# Side-chain swaps in a nanobody designed against a TscA antitoxin

The target is a TscA-family type II toxin-antitoxin system antitoxin from Mammaliicoccus lentus.

Target sequence: MDKHLKMKVSRVTEHLDKVVTNIEDCRTHYNIVTELGVTTEQYLEKVIQYISTSLRNVYFELEHESDDYQVINEVLKVLGTSLENKKESYQVTVLDVDGQHDEIESREQFLCGILEWAFNYIIENIDLEDYTECTS

Starting nanobody, numbered sequentially along the chain: EVQLVESGGGLVQPGGSLRLSCAASGGFTRGGSEGWFRQAPGKEREFVAAIRWSDGSTAYADSVKGRFTISADNSKNTAYLQMNSLKPEDTAVYYCAKENPFREMDWGQGTLVTVSS

Predicted structure:
Amino acid sequence: MDKHLKMKVSRVTEHLDKVVTNIEDCRTHYNIVTELGVTTEQYLEKVIQYISTSLRNVYFELEHESDDYQVINEVLKVLGTSLENKKESYQVTVLDVDGQHDEIESREQFLCGILEWAFNYIIENIDLEDYTECTS
Amino acid sequence: EVQLVESGGGLVQPGGSLRLSCAASGGFTRGGSEGWFRQAPGKEREFVAAIRWSDGSTAYADSVKGRFTISADNSKNTAYLQMNSLKPEDTAVYYCAKENPFREMDWGQGTLVTVSS
Repeated sequence: MDKHLKMKVSRVTEHLDKVVTNIEDCRTHYNIVTELGVTTEQYLEKVIQYISTSLRNVYFELEHESDDYQVINEVLKVLGTSLENKKESYQVTVLDVDGQHDEIESREQFLCGILEWAFNYIIENIDLEDYTECTS
Repeated sequence: EVQLVESGGGLVQPGGSLRLSCAASGGFTRGGSEGWFRQAPGKEREFVAAIRWSDGSTAYADSVKGRFTISADNSKNTAYLQMNSLKPEDTAVYYCAKENPFREMDWGQGTLVTVSS
């Protein structure tokens, strides 16, 4: 990935980091966003739309066989599916030493998990170190 | 949807070894957690082993600790279950399972392991 594309992805990850940090406890404190006059679901959907648009701009400039292309494509697929498959509740699975545990999440809780996943997936699989001027 | 294909099952004598493989393709193959479960005839499915792809951390059921080892090869999108010192009570259909980004479980079709004298 060339320098200008890495800069665009870095700006996306900075936005995701701010959202994830502000909604880190969204499964337990998700009412914070409702004080802004929109529902938490509406806010999270708008964030997903913005992130998808920004990543799509990078996606169309990437080499189709590159690892970075595949990572961005996978993120875009997950974000798109989360917007298209709108449900009142979601069955999610936790895999641990006690086996499989199923839980029911609201759409807000589900979308929080998607954004958190997207942030971690990008930072774990794309090398952005050259374009991040501030490390936390 | 990811497709999971198990292989390596078969008939083995007590004290023997088998290595099971779970190849993932056609979906979100990177990241998450992957595990092995087993179901003996007439019993409920039980947890065997799990691995988290991000840091390689592992977990095992008490009944298999010290005998079974889970590992992963990210370059092949494949997880392995090395089963040593097999006992007749290890006889079961072994399933691999993988969490997708939506935290839904995808399951393989299973591979039969029979431990018999």

All structures and outcomes here are computed predictions, with no experimental measurements behind them.

## CDR1 and the strand contact of CDR3

Trial 1 applies F28→M/E34→P/R103→G to the starting nanobody, our first reference, and is predicted to bind worse. In the reference, F28 of CDR1 rests on target E74, K77 and V78, while E34 only grazes target L95. R103 of CDR3 lies against target V92, pairs its backbone with T93 and forms a salt bridge to E105. Glycine would give up that salt bridge and loosen the loop, but the variant has no reliable bound structure, and any of the swaps could contribute.

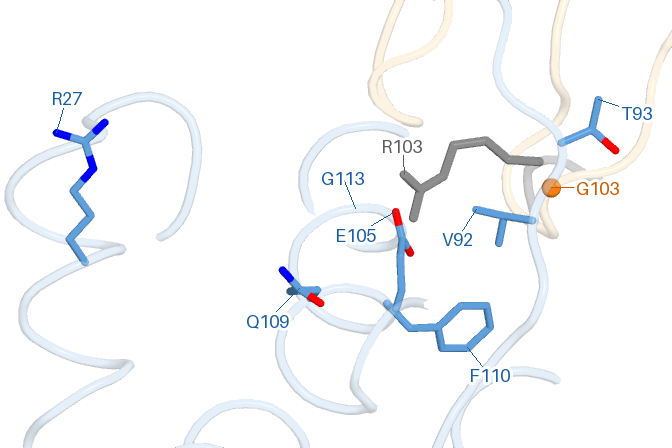
R103→G with target V92, T93, E105 and F110, showing the old side chain in gray, the new one in orange and target residues in blue. In every panel, a dashed line is a polar contact in that particular model; some don't hold up in repeat predictions, and the text doesn't count them.

Trial 2, E34→M, is predicted to be neutral, so the reference stays. Methionine brushes target L95 just as lightly as glutamate does. Trading a charge for a hydrophobic chain probably matters little when neither reaches far into the interface.

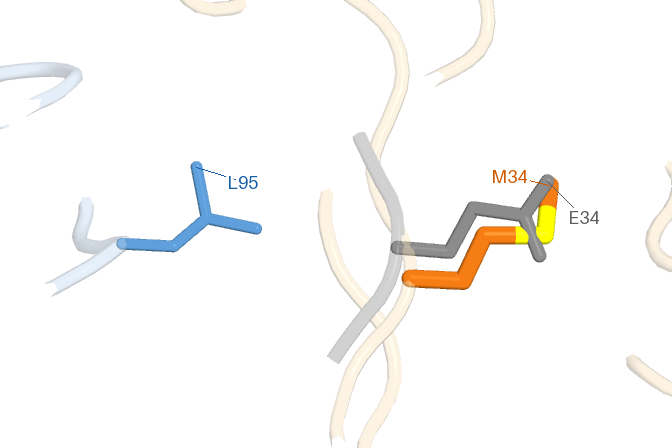
E34→M beside target L95.

## CDR3 and the helical face

In trial 3, F102→D is strongly disfavored by the calculation. The reference's F102 nestles among V78, T81, F110 and I114 on the target's helices, a largely nonpolar site well suited to an aromatic ring. Aspartate is shorter and charged, so it would likely leave space unfilled and shed water without gaining a partner. This swap alone is enough to leave the binding mode unresolved.

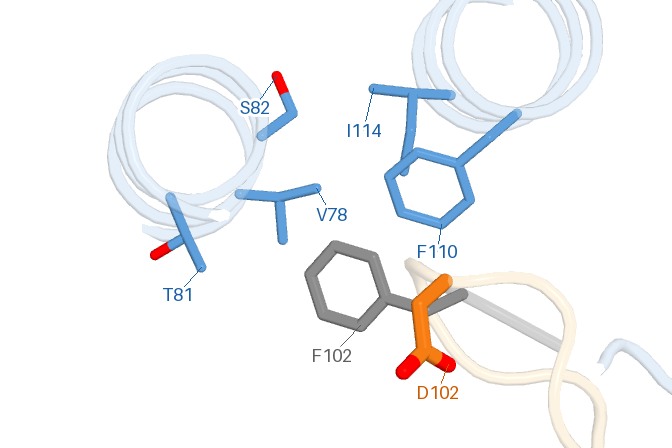
F102→D with target V78, T81, F110 and I114.

Trial 4 combines F28→Q/G35→V/R103→Q and is predicted to bind much worse. No dependable complex emerges. Glutamine replaces the ring at binder position 28 with a polar group, and at 103 it lacks the charge to form a salt bridge with target E105. Valine also adds bulk where G35 of CDR1 skims target L95. These possible costs cannot be separated.

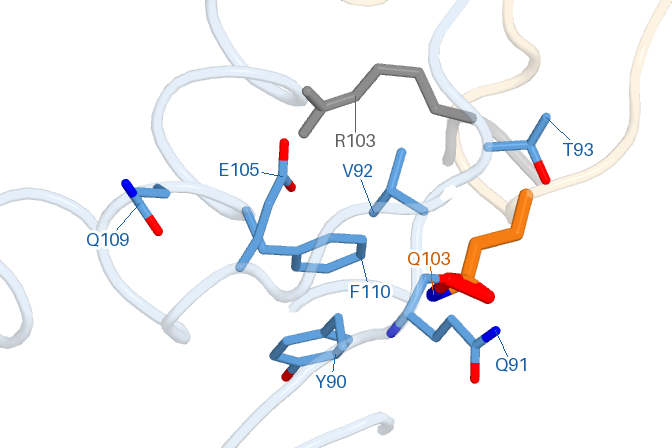
R103→Q with target V92, T93, E105 and F110.

F28→Y/R30→K/F102→P, trial 5, is predicted to be highly deleterious. The model cannot place this variant with confidence. The CDR1 swaps are chemically conservative, although lysine may not reproduce R30's salt bridge to target D67, hydrogen bond to Q70 and contact with Y121. Proline at binder position 102 removes the aromatic ring and restricts the backbone, making it a plausible cause, though it is not isolated here.

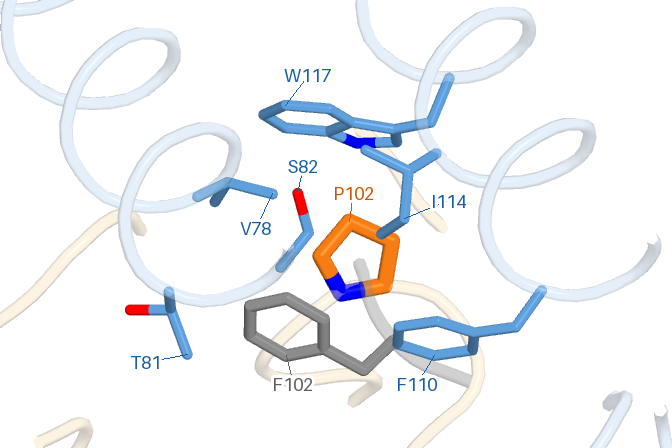
F102→P with target V78, T81, F110, I114 and W117.

The calculation heavily disfavors trial 6, P101→G/F102→R/R103→Y. This rewrites the stretch of CDR3 that links the target's helices to its strands, and no credible docking remains. Glycine gives up P101's fit against target V78 and W117, arginine brings charge to the nonpolar site of F102, and tyrosine cannot supply a positive partner for target E105.

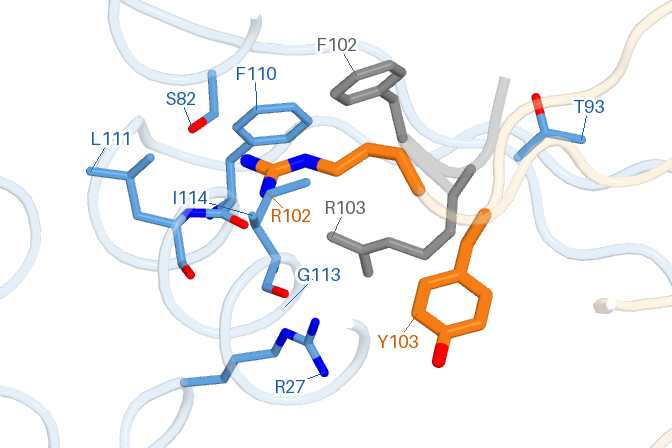
R103→Y and F102→R, with the variant laid onto the earlier design's pose, near target T93, F110, G113 and I114.

Trial 7 makes only P101→R and is also predicted to bind far worse, with its placement on the target uncertain. Proline offers a compact nonpolar ring to target V78 and W117 while stiffening CDR3. A long, flexible, charged side chain probably serves neither role, although this result cannot tell us which matters more. The starting design remains the reference.

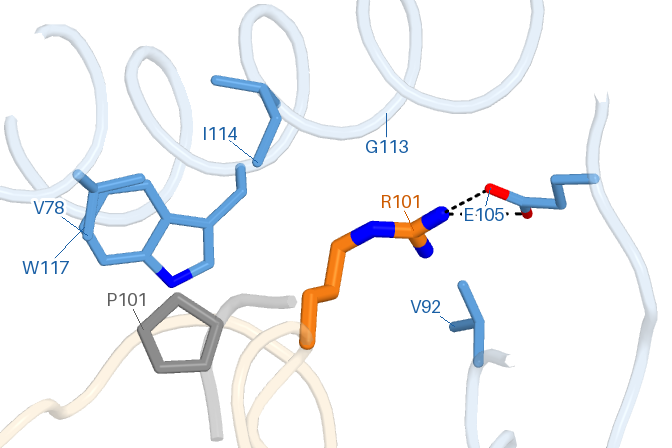
P101→R with target V78, I114 and W117.

## CDR2 and neighboring positions

Trial 8, R52→I in CDR2, is predicted to be beneficial and becomes the reference. The arginine has no consistent contact with the target, whereas isoleucine settles against target L95 and D96, where a strand runs into a loop. Next door, binder W53 now meets the target's helical N120 and E124. A compact branched side chain seems to fit this spot better, and it may help position the tryptophan.

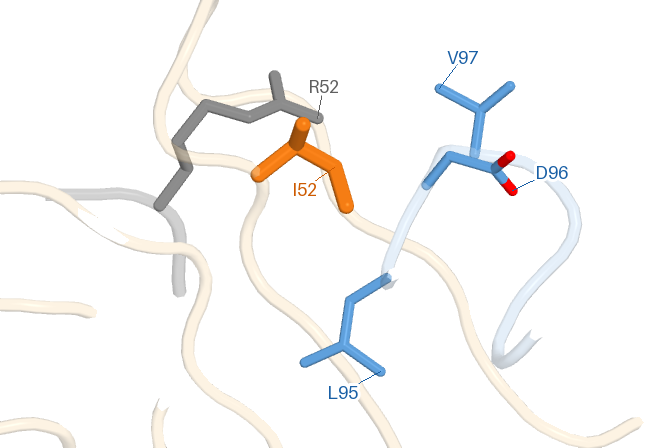
R52→I with target L95, D96 and V97.

For trial 9, I52→K/W53→L/M105→L, the calculation has no clear preference, and the swaps are not kept. Binder K52 and L53 both lose steady contact with the target, including the tryptophan's hydrogen bond to E124. In CDR3, L105 retains methionine's contacts with target T93 and L95 and also reaches Q100, while framework F37 picks up target L95. Gains may offset losses, or those CDR2 contacts may simply be dispensable.

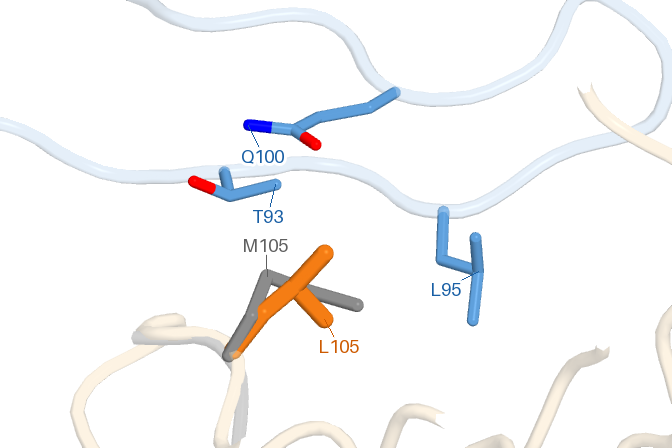
M105→L with target T93, L95 and Q100.

With G31→V/S57→R/M105→L, trial 10 is predicted to bind better, and all three swaps enter the reference. Where glycine makes no lasting contact, V31 of CDR1 fits against the target helix bearing N120, Y121 and E124. R57 of CDR2 leans on target V97, which serine only brushes, presumably using the nonpolar part of its long chain. L105 keeps the contacts with target T93 and L95.

CDR1 also gains hydrogen bonds involving backbone atoms, from binder F28 to target Y121, T29 to N125 and S33 to L95. Meanwhile, binder I52 loses target L95, and W53 loses N120 and E124. Contacts appear to shift toward CDR1, but no single swap can claim the benefit.

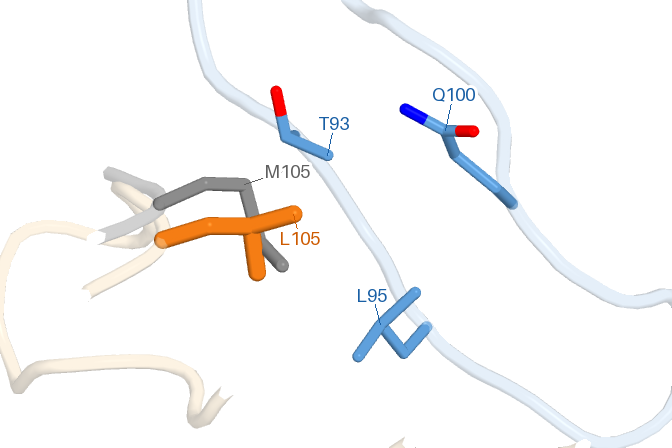
M105→L in trial 10, with target T93, L95 and Q100.

## CDR1 and CDR3 along the helices and strands

Trial 11, R30→T, is disfavored by the calculation. In this reference, binder R30 has only glancing contact with target E124 and N125, and threonine does the same. The difference shows up nearby, as binder F28 and T29 lose their backbone hydrogen bonds to target Y121 and N125. Position 30 may therefore influence how CDR1 sits, even when it does little directly.

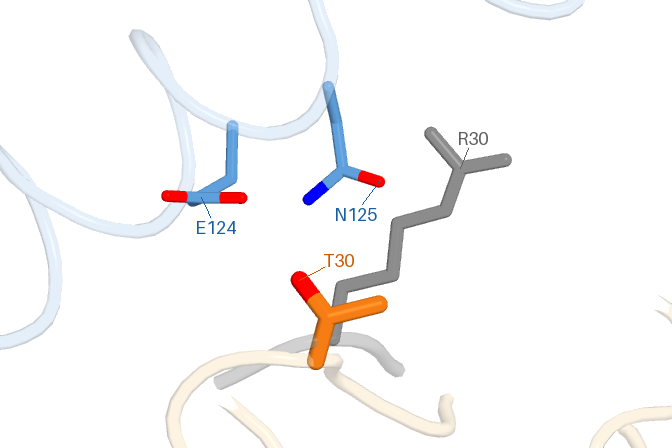
R30→T near target E124 and N125.

Trial 12, P101→A/F102→R, is predicted to be severely deleterious, and the model finds no convincing complex. Alanine offers target V78 and W117 less surface than proline and frees the backbone, while arginine again puts a charge beside target F110 and I114. The individual effects are unknown, but the result fits a need for nonpolar packing at these CDR3 positions.

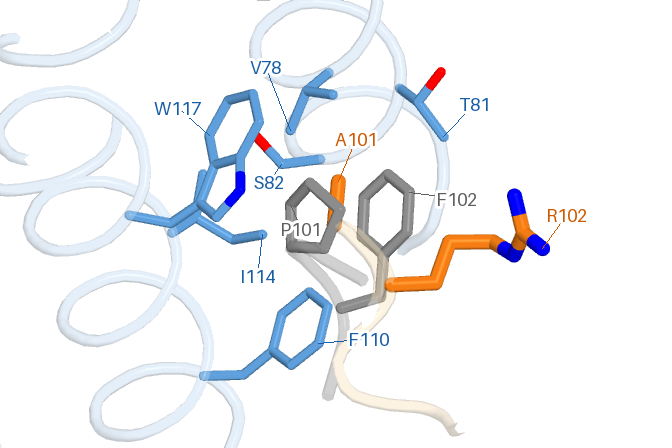
F102→R and P101→A with target V78, T81, F110, I114 and W117.

R103→H alone, in trial 13, is predicted to bind much worse. Histidine preserves both the contact with target V92 and the backbone pairing with T93, but the salt bridge to target E105 becomes a hydrogen bond. Binder F28 also loses its backbone hydrogen bond to target Y121. Histidine is shorter than arginine and mostly uncharged at neutral pH, so reach and positive charge probably matter here, although the contact changes look modest for so large a drop.

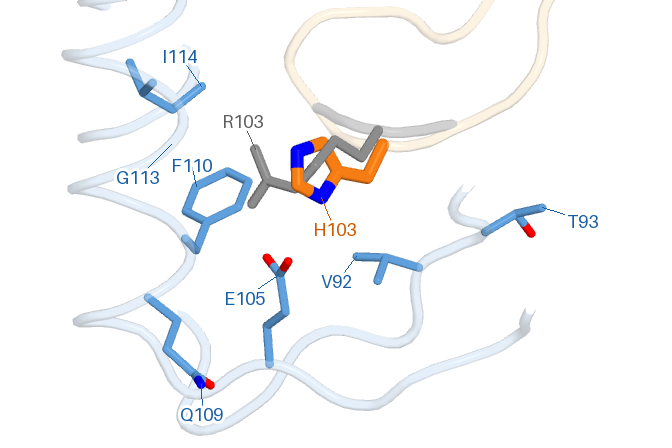
R103→H with target V92, T93, E105 and F110.

Trial 14 pairs G35→R with R103→N and is strongly disfavored. No trustworthy bound structure is available to inspect. Short, neutral asparagine cannot recreate the salt bridge to target E105, and arginine at binder position 35 could crowd the space beside target L95. Either swap might be responsible.

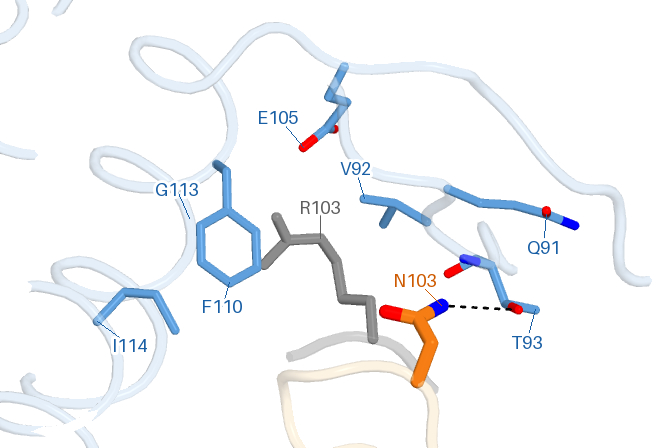
R103→N with target V92, T93, E105 and F110.

In trial 15, S33→F is predicted to be highly deleterious. The reference's small CDR1 serine sits against target L95 and hydrogen-bonds to its backbone. Phenylalanine might seem a natural partner for leucine, but it lacks the hydroxyl and needs far more room. The variant's binding mode is undetermined, so crowding and loss of the hydrogen bond both remain possible explanations.

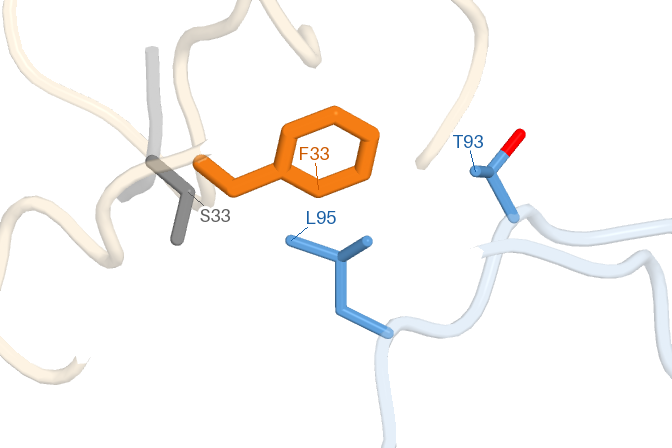
S33→F with target T93 and L95.

## The flanks of CDR1 and CDR3

Trial 16, R30→T/E104→Q, is favored by the calculation and becomes the reference. Binder E104 in CDR3 has no regular partner, whereas Q104 hydrogen-bonds to the backbone of target Q91, extending the contact along that strand. Glutamine's amide can donate a hydrogen bond, which a charged glutamate cannot. T30 makes no sustained contact, and binder F28 moves from target V78 and W117 to D67, Q70 and V71, giving up its hydrogen bond to Y121.

Since R30→T alone is disfavored on the same background, E104→Q accounts for the turnaround. Whether it would do as well with R30 retained is untested.

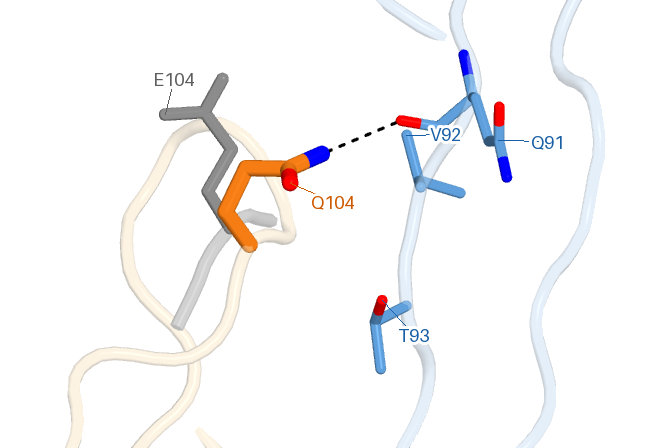
E104→Q with target Q91, V92 and T93.

Trial 17, G35→S/A97→P, is predicted to bind far worse and is not carried forward. The swapped positions show little change: binder residue 35 still skims target L95, and residue 97, at the base of CDR3, still has no steady contact. However, binder F37 and E99 both lose their packing against target L95, and E99 loses its hydrogen bond to that residue's backbone. The swaps may distort the structure supporting these side chains, though their separate roles are unknown.

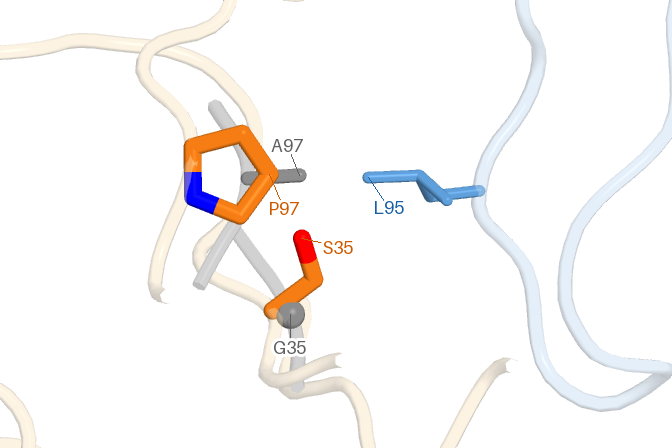
G35→S and A97→P, with target L95.

## What the predictions favor against this target

The best design is that of trial 16, carrying R30→T/G31→V/R52→I/S57→R/E104→Q/M105→L. It has a confidently modelled interface and is predicted to bind far better than the start.

Final nanobody: EVQLVESGGGLVQPGGSLRLSCAASGGFTTVGSEGWFRQAPGKEREFVAAIIWSDGRTAYADSVKGRFTISADNSKNTAYLQMNSLKPEDTAVYYCAKENPFRQLDWGQGTLVTVSS

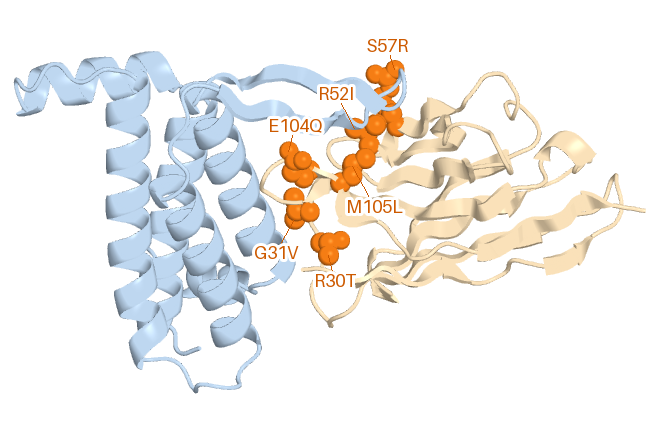
The whole final complex, with the target in pale blue, the binder in pale orange and side chains that differ from the start as orange spheres.

The predictions favor a CDR3 that spans the target's helices and strands. Binder P101 supplies a rigid nonpolar ring against target V78 and W117, and F102 an aromatic ring among V78, T81, F110 and I114. R103 provides a long, positive side chain for target E105 while its backbone pairs with T93. Beside it, a neutral amide at 104 reaches the backbone of target Q91.

Target L95 is the other focus, surrounded by a small S33, aromatic F37, hydrogen-bonding E99 and aliphatic L105 from the binder. Nearby, the calculation prefers isoleucine to arginine at binder position 52. Binder V31 on the helix carrying target N120 and Y121, R57 on target V97, and L105 are supported only as a set.

The predictions argue against charged side chains at binder positions 101 and 102, losing arginine at 103, a bulky ring at 33, and changing G35 and A97 together to serine and proline. These small residues are best handled cautiously, since even positions with little direct contact may hold the surrounding interface in place.